Scientist: The target is a SiaB family protein kinase from Erwiniaceae: MVKLFLENHEQSQKVRRRLFSSFVEIAQNILRYSQDSRALSHNDQLYRFGSLSLRYDGGRYYLESANLVGSDASVQLRGDLDSLRVMNADEIKQAYRSRLRAESPVWSKGANIGLLTLARDVSEPLEYCFQPLEASELSAFWLKATICHD

The starting binder is: MNVEFIIIIFAPPGDSLFSSEEIKEAFELFDKAQTDKELREEIEKKLEESFKNGKFTLRTYIYLFILFLLN

Modelled complex:
Amino acid sequence: MVKLFLENHEQSQKVRRRLFSSFVEIAQNILRYSQDSRALSHNDQLYRFGSLSLRYDGGRYYLESANLVGSDASVQLRGDLDSLRVMNADEIKQAYRSRLRAESPVWSKGANIGLLTLARDVSEPLEYCFQPLEASELSAFWLKATICHD
Amino acid sequence: MNVEFIIIIFAPPGDSLFSSEEIKEAFELFDKAQTDKELREEIEKKLEESFKNGKFTLRTYIYLFILFLLN
Repeated sequence: MVKLFLENHEQSQKVRRRLFSSFVEIAQNILRYSQDSRALSHNDQLYRFGSLSLRYDGGRYYLESANLVGSDASVQLRGDLDSLRVMNADEIKQAYRSRLRAESPVWSKGANIGLLTLARDVSEPLEYCFQPLEASELSAFWLKATICHD
Repeated sequence: MNVEFIIIIFAPPGDSLFSSEEIKEAFELFDKAQTDKELREEIEKKLEESFKNGKFTLRTYIYLFILFLLN
């Protein structure tokens, strides 16, 4: 199900491009890691689910996502995000460029280029949270990307 | 605080991720659609087909967001 709430705001071309880039990376993250599978139609085909929203407040755009993740994904995502949290903008650029220069060698295939791309494009550090669900191996994963209009 | 856009993303497991080439194509589409009204109408038509068929992929959500940002 797709649900739209549209409200027009003037956006610069630069902000629009960063919003698009961040949307692509967050949407792919949901599809890669979501462990919320439900039958969508009467044919019982299972689909992965997540939510993604865009909010605007005080000159800032917030792209927020939520999905369920299993223990393996939560360990991987937390490690990647924790590593990014302690980097400044120059370090993130260098990490991104280093990841692009890595040809398909076996030892580098675990790097999360999508999160690096997202971290490069946001105006403030990525915010995230993992909330374990009671009596389950699943956690609720929340991610927020902030892009400043100014 | 205003909510500008909300979607529920869903797709079959494992099949929907974009390759590097598909990501490049998506940005080229976004760039061209900014000034090409006929291309935006083509994107709208493809979205209508996806809704009619109930076949939702990452490309569907990308097209939806392109139209949101440009319209």

Colleague: All the structures and binding effects here are computed, not measured.

Scientist: Binder I7 touches target F23 and pairs backbones with L52, while binder F30 rests against target R16, R17 and F20. Is I7→V/F30→W predicted to improve on the starting design?

Colleague: No, it is a large predicted step backward. The binder has no reliable placement, so contacts cannot explain why. Tryptophan may be too bulky against the target helix.

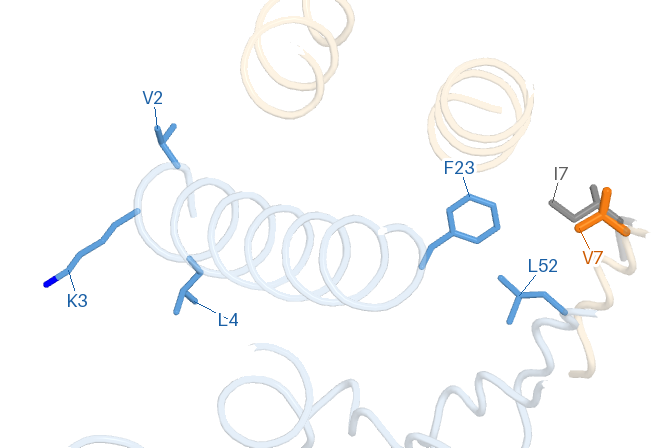
Binder I7→V near target F23 and L52, with the old side chain gray, the new one orange and target residues blue. Throughout, dashed lines are the polar contacts of just the one model drawn; a bond that most other predictions lack is treated as absent in the text.

Scientist: Binder D31 forms a salt bridge with target R17, and binder F65 contacts target F20, F23 and L54. Does D31→E/F65→Y reduce affinity?

Colleague: Yes, predicted affinity decreases, and the placement is again uncertain. Burying a hydroxyl among hydrophobic residues could be costly, as could lengthening the salt-bridging side chain.

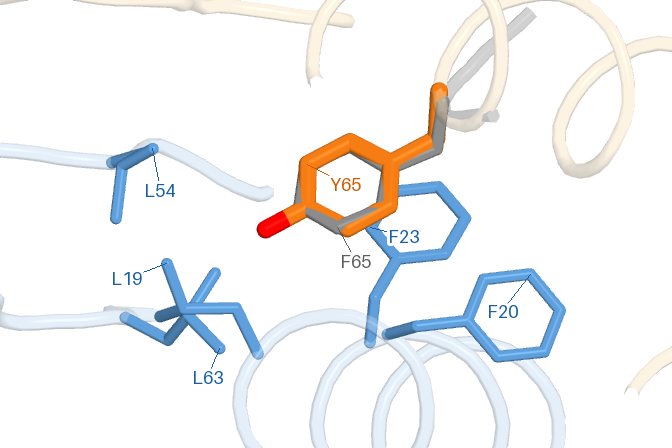
Binder F65→Y near target L19, F20, F23 and L54.

Scientist: E4, on the binder's strand, pairs with target L54 and touches R55 and Y56. Binder loop residue P13 touches target R48. Should E4→R/P13→E enhance or reduce affinity?

Colleague: It is expected to enhance it, and this variant becomes the parent. Binder R4 only grazes the target, but E13 gains hydrogen bonds to target S37 and Q45, a salt bridge with R48 and backbone pairing with L46. Proline lacks a backbone NH, so replacing it may help extend the pairing, though neither substitution is isolated.

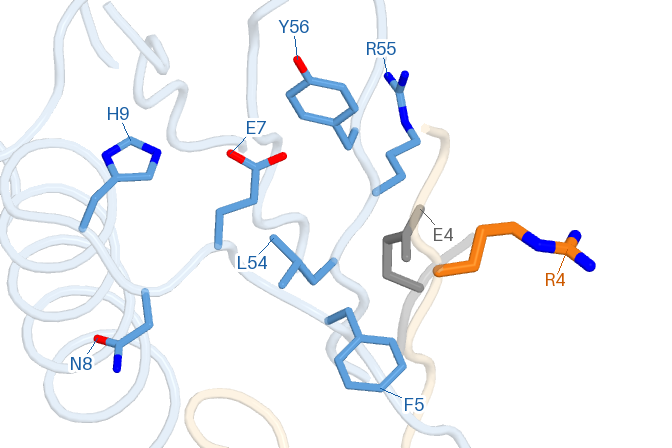
Binder E4→R near target L54, R55 and Y56.

Scientist: Binder I7 touches target F23, binder F18's backbone bonds to target Q28, and binder L70 skims target R16. If I drop I7→V/F18→L/L70→Y, do I miss a better binder?

Colleague: Yes, keep it as the new parent; it is predicted to bind better. Binder V7 keeps its backbone pairing but loses target F23. Binder L18 adds packing against target Q28, and binder Y70 hydrogen-bonds to target Q13 and lies against R16. These additions may outweigh the loss. Valine's acceptance here also points to F30→W as the earlier problem.

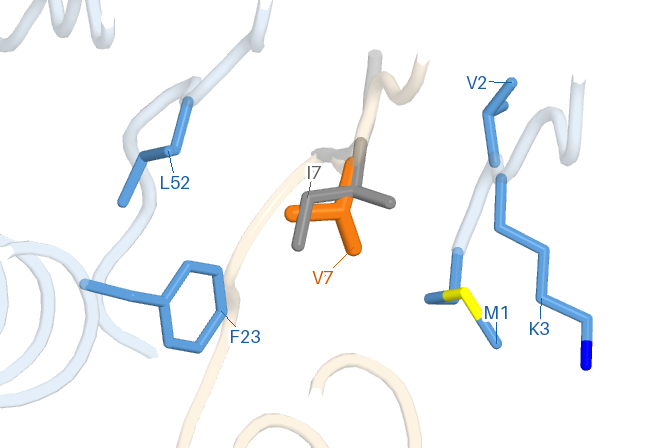
Binder I7→V beside target F23 and L52.

Scientist: Along the binder's strand, F5 touches target F23, I6 brushes target S53, and I8 touches target F49. Is F5→L/I6→M/I8→V predicted to be the better binder?

Colleague: No, predicted much worse. Binder M6 and V8 contact target S53 and F49 respectively, but binder L5 no longer reaches target F23. With position 7 already shortened, losing the aromatic ring may leave that patch underfilled.

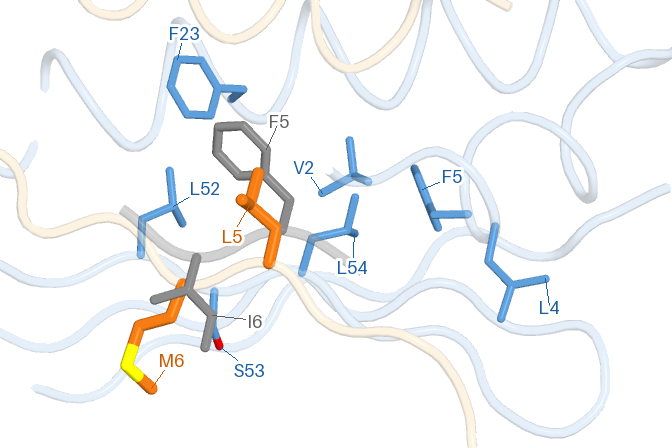
Binder F5→L/I6→M near target F23, S53 and L54.

Scientist: Binder loop residue L17 contacts target Q28, L31 and R32, and Y61 in the binder's third helix contacts target F23. Is L17→M/Y61→P predicted to improve on the parent?

Colleague: No, the prediction is a major setback. Binder M17 loses target L31, while binder P61 still meets target F23. Proline probably disturbs a helix that supplies much of the interface, although the loop change may contribute.

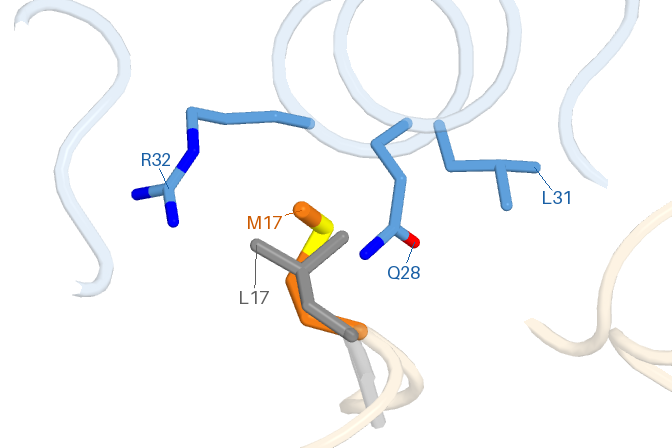
Binder L17→M near target Q28, L31 and R32.

Scientist: Binder F10 touches target M1, L40, Y47 and F49, and binder E13 pairs with target L46. Does F10→K/E13→K reduce affinity?

Colleague: No, modelled affinity increases, making this the parent. Binder K10 still lies against target Y47 and F49, as lysine's long hydrocarbon stem allows. Binder K13 keeps the pairing and forms a salt bridge with target D36, a plausible source of the gain. Both charges at position 13 appear in improved variants, suggesting that their shared backbone bond matters too.

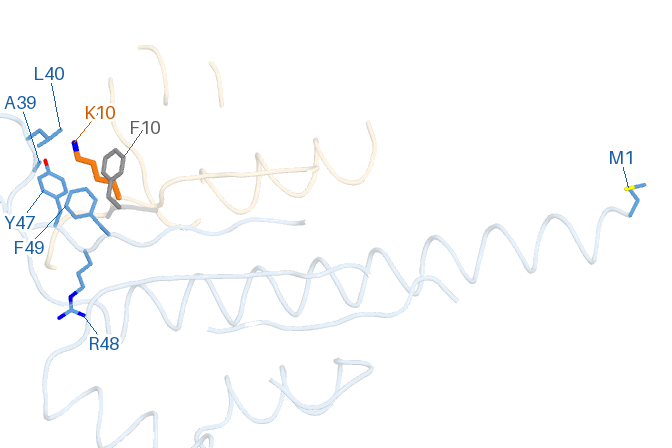
Binder F10→K near target L40, Y47 and F49.

Scientist: Binder A11 touches target L31 and pairs with R48, binder S16 grazes target L31, and binder F27 covers target R17, F20 and S21. Is A11→E/S16→I/F27→Q expected to enhance or reduce affinity?

Colleague: Expected to reduce it sharply. Binder E11 retains alanine's contacts, I16 finds no lasting partner, and Q27 loses target R17 but hydrogen-bonds to S21. The bridge to target D36 disappears. A carboxylate beside the hydrophobic target L31 is a likely liability.

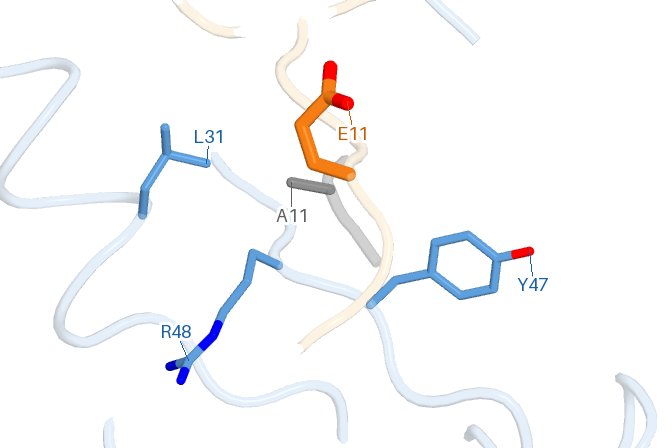
Binder A11→E near target L31, Y47 and R48.

Scientist: Binder F5 touches target F23, and binder I9 nestles among target A27, I30 and L52. I'm tempted to drop F5→L/I9→L. Would I miss a better binder?

Colleague: No, drop it; predicted binding declines. Both leucines keep the backbone pairing, but binder L5 trades target F23 for L4, and binder L9 loses target I30 and L52. Side-chain shape seems to matter here as well as hydrophobicity.

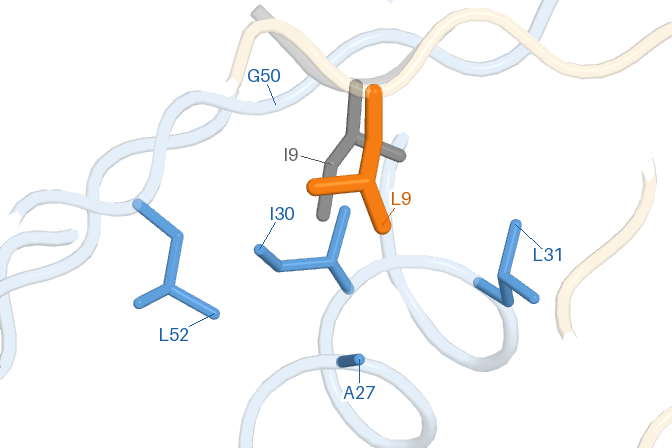
Binder I9→L near target A27, I30 and L52.

Scientist: Binder L17 lies across target Q28, L31 and R32, and I66 in the binder's third helix touches target F20. Is L17→E/I66→W predicted to bind better?

Colleague: No, predicted far worse. Binder E17 gains a salt bridge with target R32 but leaves L31, and the bridge to target D36 goes. Binder W66 still touches target F20. Lost hydrophobic cover or crowding by tryptophan could outweigh the new charge pair.

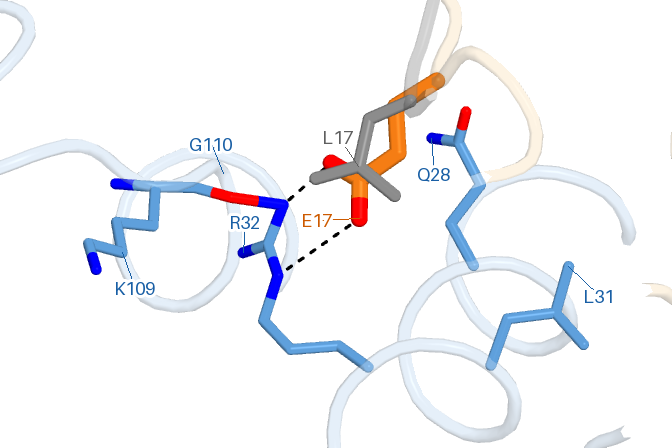
Binder L17→E near target Q28, L31 and R32.

Scientist: Binder loop residue G14 has no regular partner, while F27 in the first helix contacts target R17, F20 and S21. Is G14→D/F27→R a predicted improvement?

Colleague: No, it is computed to be roughly equal, so the parent stays. Binder D14 just brushes target Q45. Binder R27 hydrogen-bonds to target S21 and forms a salt bridge with E25, which may compensate for the ring's lost packing.

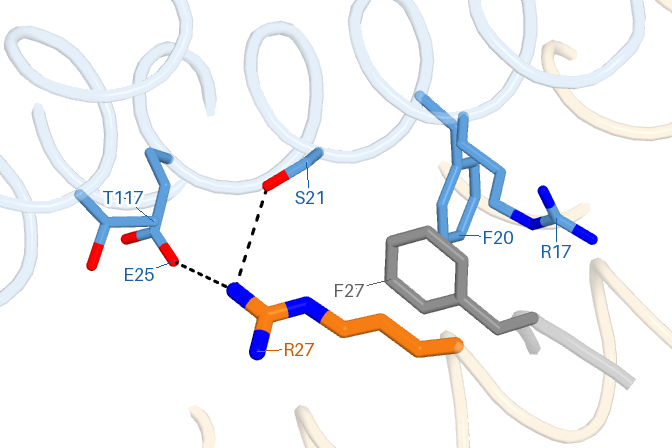
Binder F27→R near target R17, F20, S21 and E25.

Scientist: Binder M1 grazes target R55 and D57, and binder loop residue F56 makes no consistent contact. Does M1→S/F56→Y reduce affinity?

Colleague: No, predicted affinity seems steady, and the parent is unchanged. Neither new residue holds a target contact, probably because both lie outside the main interface.

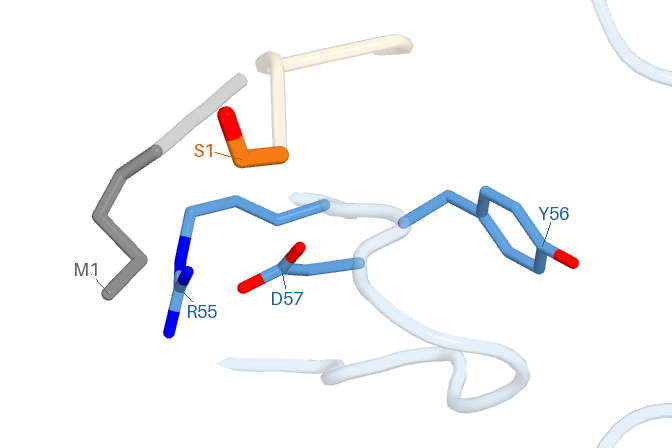
Binder M1→S near target R55, Y56 and D57.

Scientist: Binder A11 touches target L31, binder L18's backbone bonds to target Q28, and L58 in the binder's third helix meets target A27, Q28 and L31. Should A11→V/L18→R/L58→Y enhance or reduce affinity?

Colleague: It is expected to reduce it greatly. Binder V11 and R18 keep those partners, while Y58 loses target Q28 and hydrogen-bonds to the backbone of target V24. Binder I9 loses target A27, and the bridge to target D36 breaks. Larger side chains may be wedging this snug region apart.

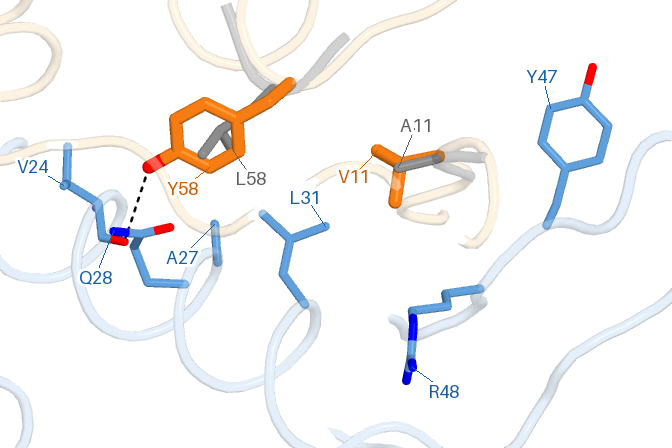
Binder L58→Y/A11→V near target V24, A27, Q28 and L31.

Scientist: Binder P12 touches target Q45 and Y47, binder L18 bonds to target Q28, and binder A26 touches target F20. Would dropping P12→M/L18→H/A26→I cost me a better binder?

Colleague: No, let it go; computed binding weakens. Binder M12 keeps proline's partners and I26 adds target V24, but binder H18 disengages and K13 loses its bridge to target D36. The loop seems to shift, perhaps costing more than the added packing returns.

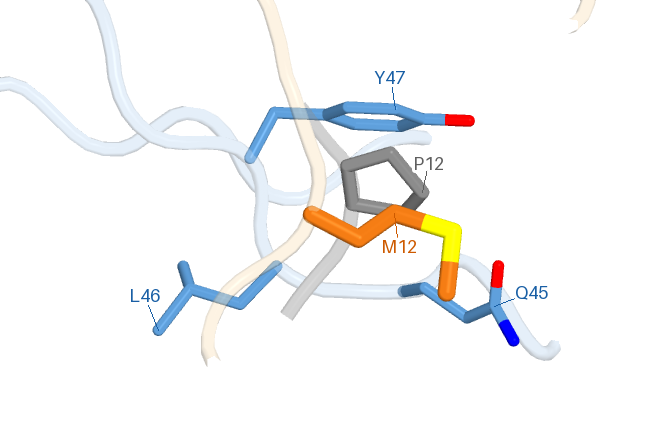
Binder P12→M near target Q45, L46 and Y47.

Scientist: Binder I6 touches target S53, and Q34 in the binder's first helix touches target Q13. Is I6→N/Q34→E predicted to be the better binder?

Colleague: No, predicted comparable, so it is not carried forward. Both contacts persist. The partners are polar, which may explain why neither losing a hydrophobic group nor adding a charge seems to matter much.

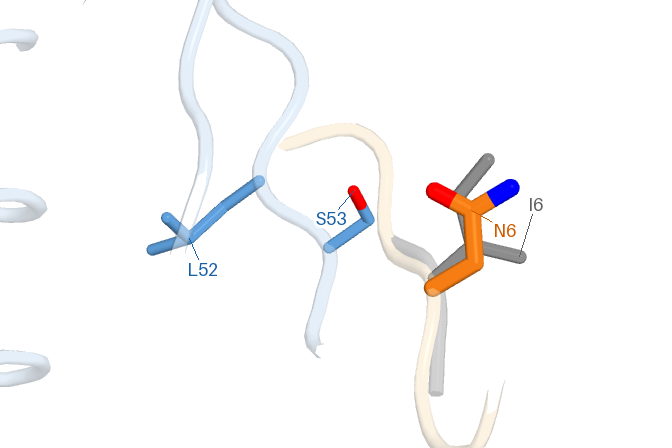
Binder I6→N near target L52 and S53.

Scientist: Binder A11 and A26 touch target L31 and F20 respectively, and binder Y70 bonds to target Q13 and leans on R16. Is A11→S/A26→V/Y70→H predicted to improve on the parent?

Colleague: No, it is a predicted step backward. Binder S11 and V26 keep their contacts, but H70 loses the bond to target Q13 and hardly reaches R16. Histidine may be too short, though replacing either alanine could also hurt.

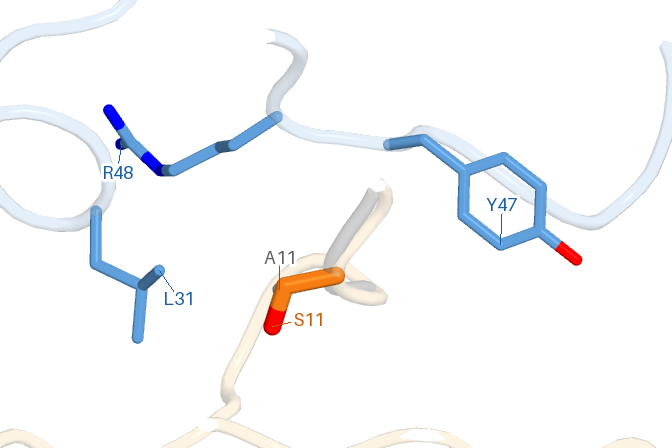
Binder A11→S near target L31, Y47 and R48.

Scientist: V3 on the binder's strand touches target R55, and binder F27 covers target R17, F20 and S21. Does V3→I/F27→Y reduce affinity?

Colleague: No, modelled affinity holds about level, and the parent stays. Binder I3 only skims target L54 and R55, while binder Y27 keeps target F20 and S21 but loses R17. The retained ring probably preserves enough packing.

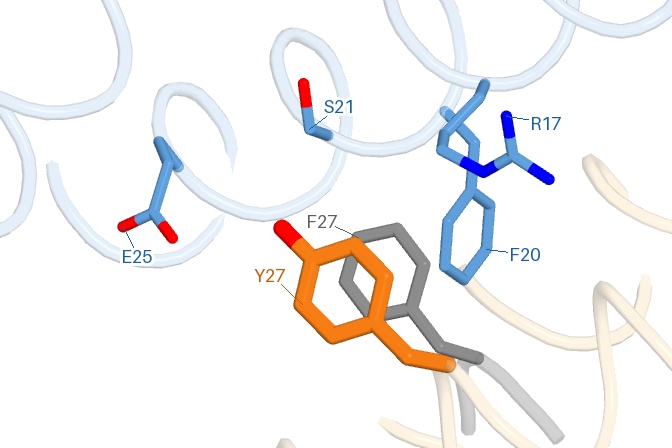
Binder F27→Y near target R17, F20 and S21.

Scientist: Binder F30 spans target Q13, R16, R17 and F20, and binder Q34 touches target Q13. Is F30→L/Q34→N expected to enhance or reduce affinity?

Colleague: Expected to reduce it substantially. Binder L30 keeps only target R17 and F20, binder N34 merely grazes target R16, and the bridge to target D36 is lost. Taken with the tryptophan variant, this suggests phenylalanine fits position 30 particularly well, though neither replacement appears alone.

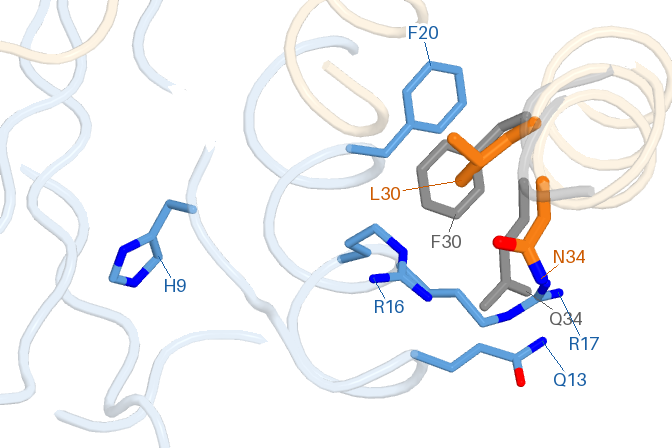
Binder F30→L/Q34→N near target Q13, R16, R17 and F20.

Scientist: Which design comes out best overall?

Colleague: The one carrying E4→R/I7→V/F10→K/P13→K/F18→L/L70→Y, with a confidently modelled interface and far better predicted binding than the start: MNVRFIVIIKAPKGDSLLSSEEIKEAFELFDKAQTDKELREEIEKKLEESFKNGKFTLRTYIYLFILFLYN

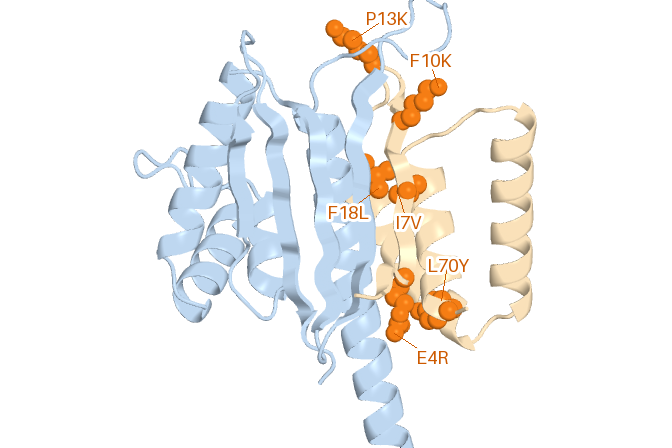
The final complex, with the target pale blue, the binder pale orange and side chains that differ from the start as orange spheres.

Scientist: What does this target want from a binder?

Colleague: The predictions favor a strand that pairs backbones along the target from Y56 to L46, beside helices that cover the hydrophobic face formed by target F20, F23, A27 and L31. On the binder's strand, they favor aromatic F5, branched I9 and small A11. In the following loop, binder K13 offers both a backbone bond and a charge to meet target D36, while binder L17 covers target L31.

In the binder's helices, they favor keeping F30 and the hydrophobic surface of L58, Y61, I62, F65 and I66, with Y70 reaching target Q13 and D31 meeting target R17. Binder positions 1, 3, 6, 14, 27, 34 and 56 accept at least some changes with little predicted effect.

The predictions argue against extra bulk or charge next to target L31, proline within the binder's third helix, and shrinking binder F5 or F30. Each of these lessons is an inference from substitutions made in combination.